Biochemist: A tryptophan in a loop stands out at this site on aminoglycoside-2''-adenylyltransferase, our target.

The target sequence is: MEQPGSCGQQADGMPAIEVVAVVDWLENHGAVYVVTGGWAVDALVGHRTRDHGDLDVIVEAGACEALLRWLSGRGYEVVTDWLPIRVELRRGSCGVDVHPMEVGPGGDGVQAGFGTQVFEHRASSRTLGRIGGRQVVVADATTLLNLHEGYEPRAQDLHDIALLRRLADRAR

The starting minibinder, 78 residues long, is: NEEVRERLKEIYKTFRIQVEFLDENPEERNSYEYKRLKELLERADPEADDLEEQLEEFEEFLKEMEKFFSKKKLNPFQ

How do they meet?

Structural biologist: That tryptophan is Trp82. The binder's first helix lies against it and the target's Phe114, its third helix meets the target loop around Gly115, and its tail reaches the target's Phe119 and Tyr151. All structures and outcomes here are computed predictions, untested by experiment. Each step alters the template, meaning the best binder so far.

Biochemist: What does Phe21Val do in the first helix?

Structural biologist: It brings a large predicted loss. Phe21 rests against the target's Trp82 and Phe114, and with valine the binder has no reliable placement. A small branched side chain probably cannot span those rings.

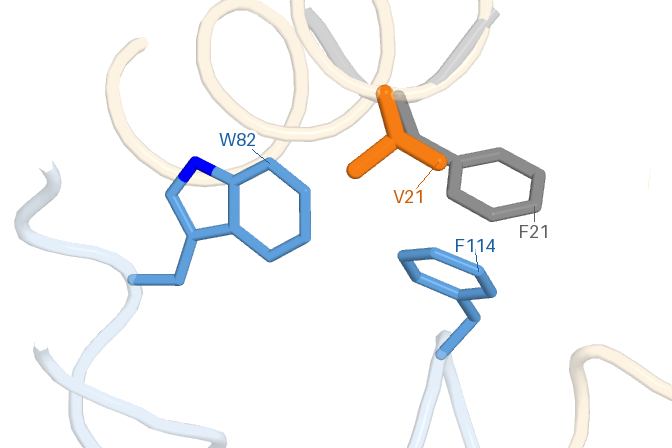
Phe21Val overlaid on the template's pose by target Trp82 and Phe114, with the old side chain gray, the new orange and target residues blue. Throughout, dashed lines are the polar contacts of just the one model drawn; the description keeps to bonds found in a majority of the models.

Biochemist: And Ile17Leu, a turn earlier?

Structural biologist: It comes out far behind in the prediction. Isoleucine touches the same target rings, while the leucine variant finds no convincing fit. The two are equally large and hydrophobic, so branching seems to matter.

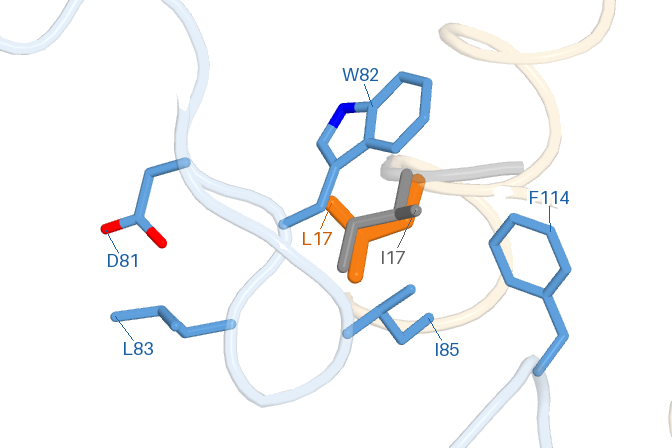
Ile17Leu among target Asp81, Trp82, Leu83, Ile85 and Phe114.

Biochemist: What about Leu74Gln, in the tail?

Structural biologist: The modelled interface deteriorates sharply. Leu74 hydrogen-bonds through its backbone to the target's Gln117, and with glutamine the binder's position becomes uncertain. Glutamine has the same backbone, so that contact doesn't explain the loss.

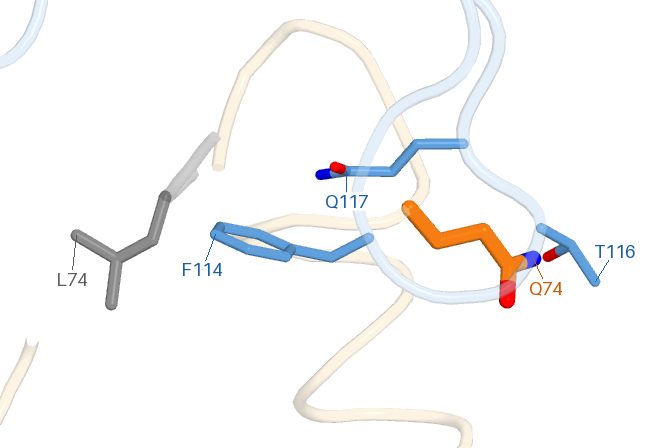
Leu74Gln overlaid on the template's pose, with target Phe114, Thr116 and Gln117.

Biochemist: How does Glu66Asp fare in the third helix?

Structural biologist: It comes out ahead in the prediction and becomes the template. Glutamate lies against the target's Gly115 and Thr116, whereas aspartate hydrogen-bonds to the Thr116 backbone. The shorter side chain apparently positions its carboxylate better.

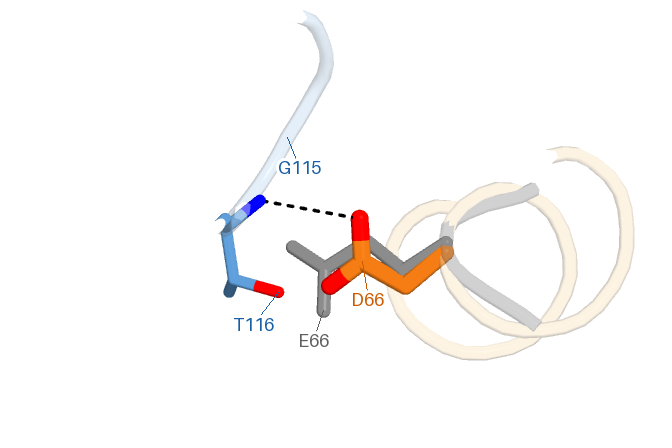
Glu66Asp beside target Gly115 and Thr116.

Biochemist: What happens with Leu74Lys + Phe77Ala?

Structural biologist: The predicted loss is large. In the template, Leu74 has its backbone bond and Phe77 nestles against the target's His99, Gln111 and Phe119; the variant cannot be placed with confidence. Removing the ring could be costly, but this step cannot separate the substitutions.

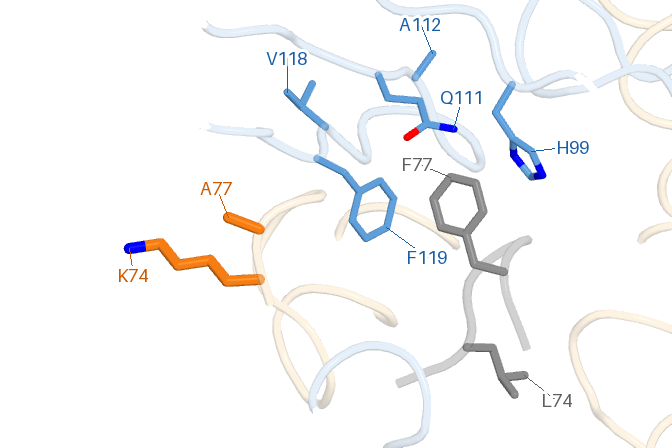
Leu74Lys + Phe77Ala overlaid on the template's pose, near target His99, Gln111 and Phe119.

Biochemist: And Asp66His?

Structural biologist: It falls far behind in the prediction. Aspartate's bond to the target's Thr116 backbone gives way to an uncertain complex. A bulkier, mostly neutral ring may be a poor stand-in for a compact carboxylate.

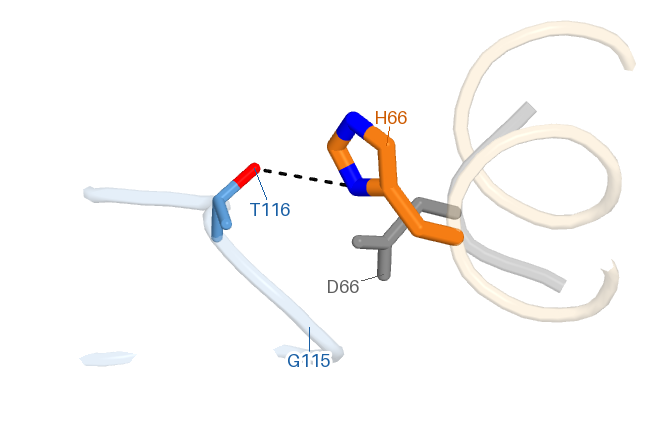
Asp66His with target Gly115 and Thr116.

Biochemist: In the first helix, what about Glu20Phe?

Structural biologist: The modelled interface deteriorates badly. Glu20 both leans on and hydrogen-bonds to the target's Trp82, and no dependable arrangement emerges with phenylalanine. The tryptophan's ring NH probably needs an acceptor here more than another aromatic neighbour.

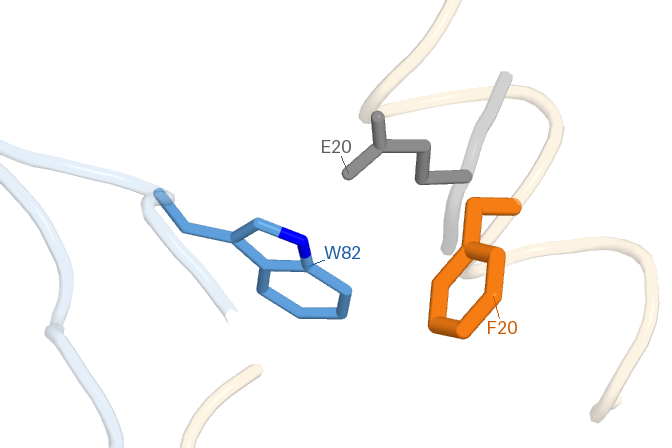
Glu20Phe next to target Trp82.

Biochemist: What does Asp66Asn give?

Structural biologist: A predicted loss, so aspartate stays. Asparagine only grazes the target's Gly115 and Thr116, without the backbone hydrogen bond, while the binder's Pro76 trades contact with target Gly113 for Phe119. Since the amide is about aspartate's size, and glutamate also trails aspartate, I infer that charge and short reach both count.

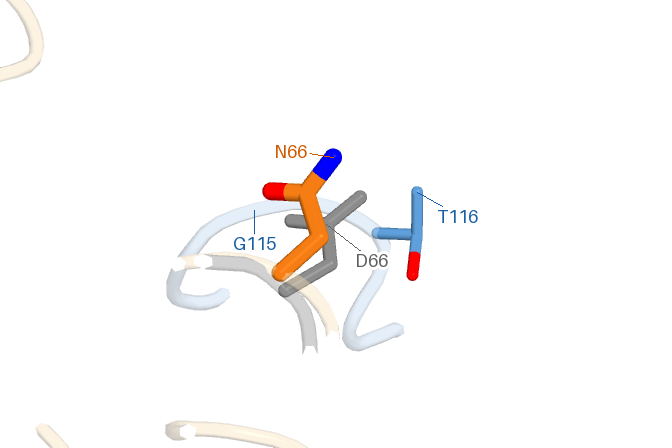
Asp66Asn alongside target Gly115 and Thr116.

Biochemist: How about Thr14Ser, in the first helix?

Structural biologist: The modelled interface improves, and Ser14 joins the template. Threonine has no consistent target contact, and serine just brushes the target's Gly115. The binder's Asp66 also gains a further hydrogen bond to target Thr116, so perhaps removing a methyl group lets that loop settle better.

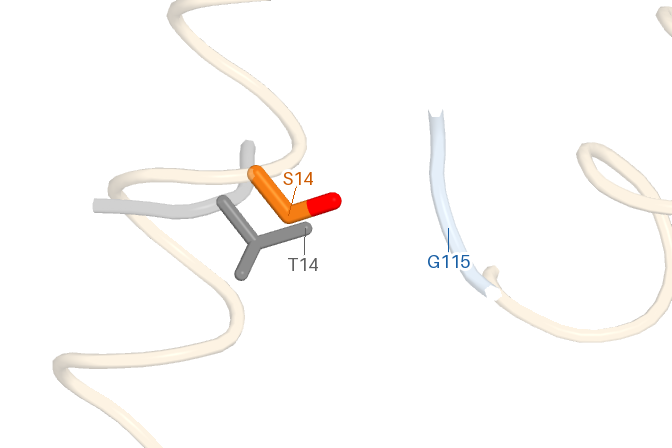
Thr14Ser near target Gly115.

Biochemist: And Leu74Tyr?

Structural biologist: The prediction is about level, so the template keeps leucine. The backbone bond to the target's Gln117 persists, and the binder's Ile17 picks up target Ile85. Considering glutamine's result, this position may prefer a large, mostly nonpolar side chain.

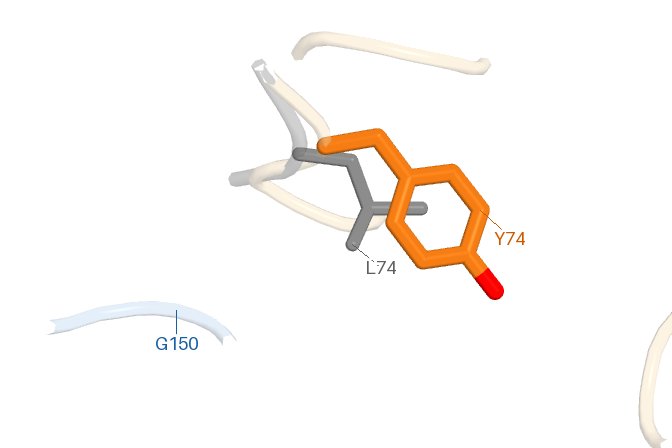
Leu74Tyr with target Gly150.

Biochemist: What comes of Ile17Met?

Structural biologist: A large predicted loss. Isoleucine contacts the target's Trp82 and Phe114; methionine keeps Trp82 and reaches Ile85 but leaves Phe114. The binder's Asp66 adds contact with target Gly115. A flexible, unbranched chain may fill the space by the rings less snugly.

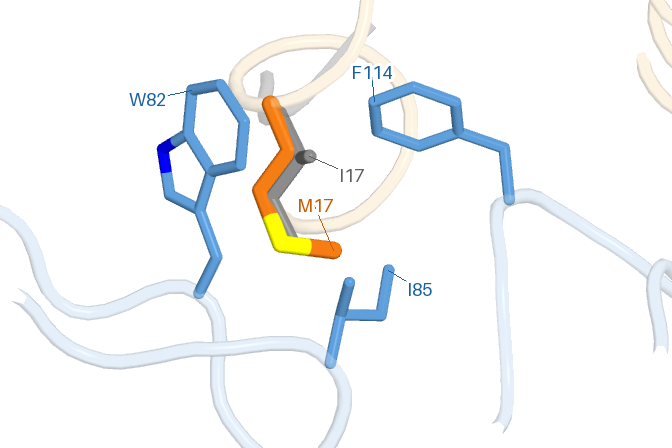
Ile17Met among target Trp82, Ile85 and Phe114.

Biochemist: What about Ile11Leu, earlier in that helix?

Structural biologist: It is a predicted gain and is carried forward. Neither side chain touches the target consistently, although the binder's Ile17 gains contact with target Ile85. The effect may be indirect, through how the helix sits, but the contacts don't establish that.

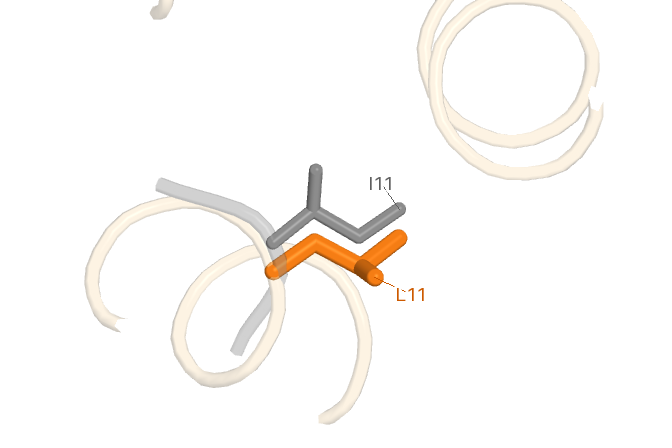
Ile11Leu, with no target residue near enough to draw.

Biochemist: How does Ile17Met do on this template?

Structural biologist: Again it comes out far behind in the prediction. This time methionine retains isoleucine's target partners, Trp82, Ile85 and Phe114, so losing Phe114 cannot be the general explanation. Elsewhere, binder Lys13 loses a salt bridge to target Asp81, and binder Glu27 approaches the like-charged target Glu152, though the backbone of binder Pro76 gains a hydrogen bond to target Arg86. Accommodating methionine may shift the binder unfavorably.

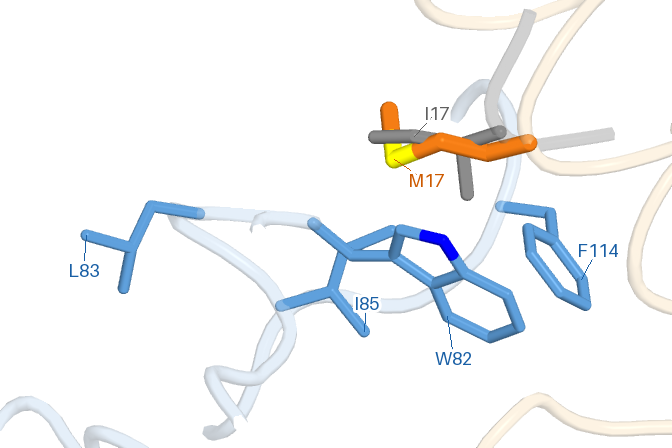
Ile17Met with target Trp82, Leu83, Ile85 and Phe114.

Biochemist: And Phe21Asn?

Structural biologist: The modelled interface deteriorates severely. Phenylalanine's contact with the target's Trp82 and Phe114 is replaced by no trustworthy docking at all. Polar asparagine and nonpolar valine both fall short, suggesting that the broad ring matters.

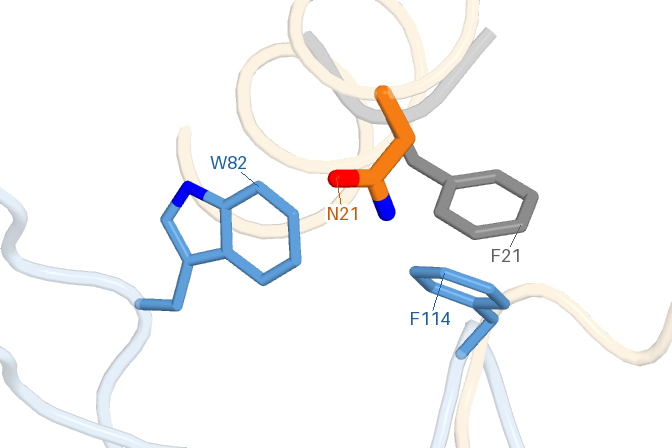
Phe21Asn overlaid on the template's pose, beside target Trp82 and Phe114.

Biochemist: Where does Ile17Ala land?

Structural biologist: Far behind in the prediction. Alanine still touches the target's Trp82 but loses Ile85 and Phe114. Together with leucine and methionine, it suggests that this spot needs both isoleucine's bulk and its shape.

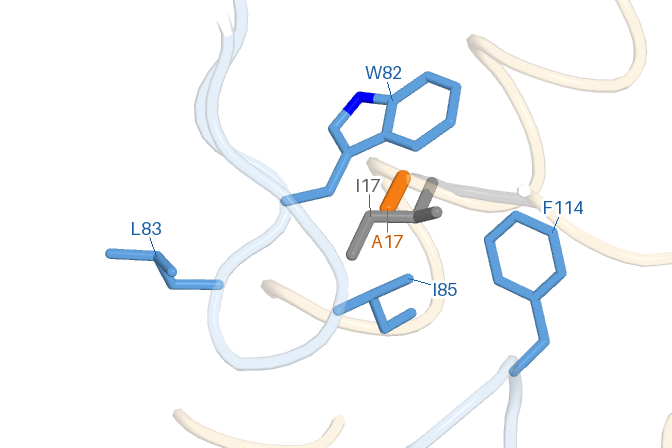
Ile17Ala among target Trp82, Leu83, Ile85 and Phe114.

Biochemist: What does Asn75Thr do in the tail?

Structural biologist: It leaves the prediction essentially unchanged, and asparagine stays. Either residue rests on the target's Phe119, so that contact seems not to require the amide.

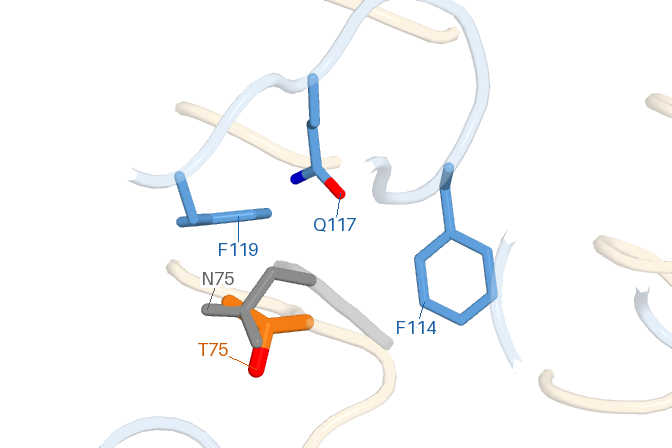
Asn75Thr near target Phe114, Gln117 and Phe119.

Biochemist: And Gln18Met + Leu74Tyr?

Structural biologist: The pair comes out ahead in the prediction and enters the template. In the first helix, Gln18 lies against the target's Phe114, while methionine only skims Phe114 and Gly115. Tyr74 preserves the backbone bond to target Gln117. Tyrosine alone is neutral on an earlier template, which hints at a role for methionine, but neither substitution is isolated on this one, and the contacts don't explain the gain.

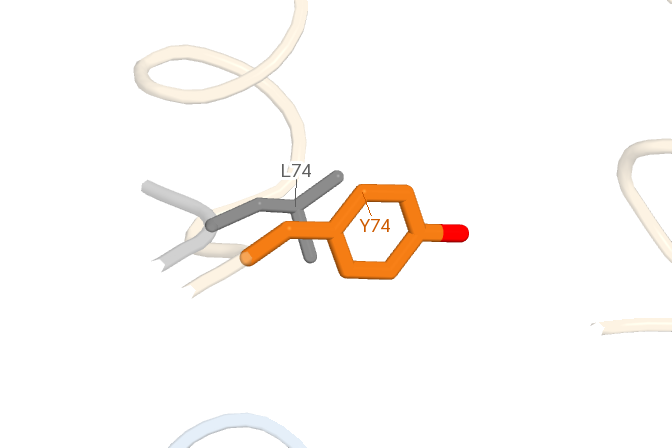
Leu74Tyr from the paired substitution, with no target residue near enough to draw.

Biochemist: Which design is best overall?

Structural biologist: The one carrying Ile11Leu + Thr14Ser + Gln18Met + Glu66Asp + Leu74Tyr. It comes out far ahead of the start in the prediction, with a confidently modelled interface.

Its sequence is: NEEVRERLKELYKSFRIMVEFLDENPEERNSYEYKRLKELLERADPEADDLEEQLEEFEEFLKEMDKFFSKKKYNPFQ

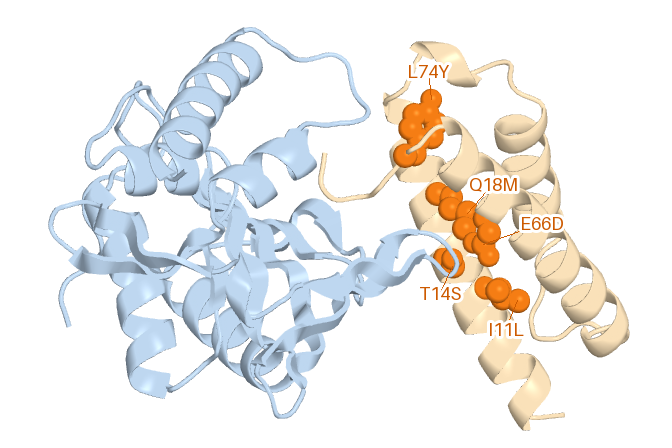
The whole final complex, with the target pale blue, the binder pale orange and side chains that differ from the start as orange spheres.

Biochemist: So what does this target want from a binder?

Structural biologist: The predictions favor a closely fitted hydrophobic patch against the target's Trp82, Ile85 and Phe114, built from isoleucine at binder position 17 and phenylalanine at 21. Beside it, they favor carboxylates as hydrogen-bond acceptors: Glu20 for target Trp82, and the short Asp66 for target Thr116.

In the modelled tail, Phe77 covers the target's His99, Gln111 and Phe119, though it is never changed alone. Binder Lys13 pairs with target Asp81, and binder Leu62, Phe69, Pro76 and Gln78 add contacts, but their preferences are untested. Position 74 accepts leucine or tyrosine, and 75 asparagine or threonine. Leu11, Ser14 and the combination of Met18 with Tyr74 are favored too, despite little side-chain contact with the target.

The predictions argue against reshaping or shrinking Ile17, putting small residues at 21 or phenylalanine at 20, lengthening or neutralizing Asp66, placing glutamine at 74, and combining lysine there with alanine at 77.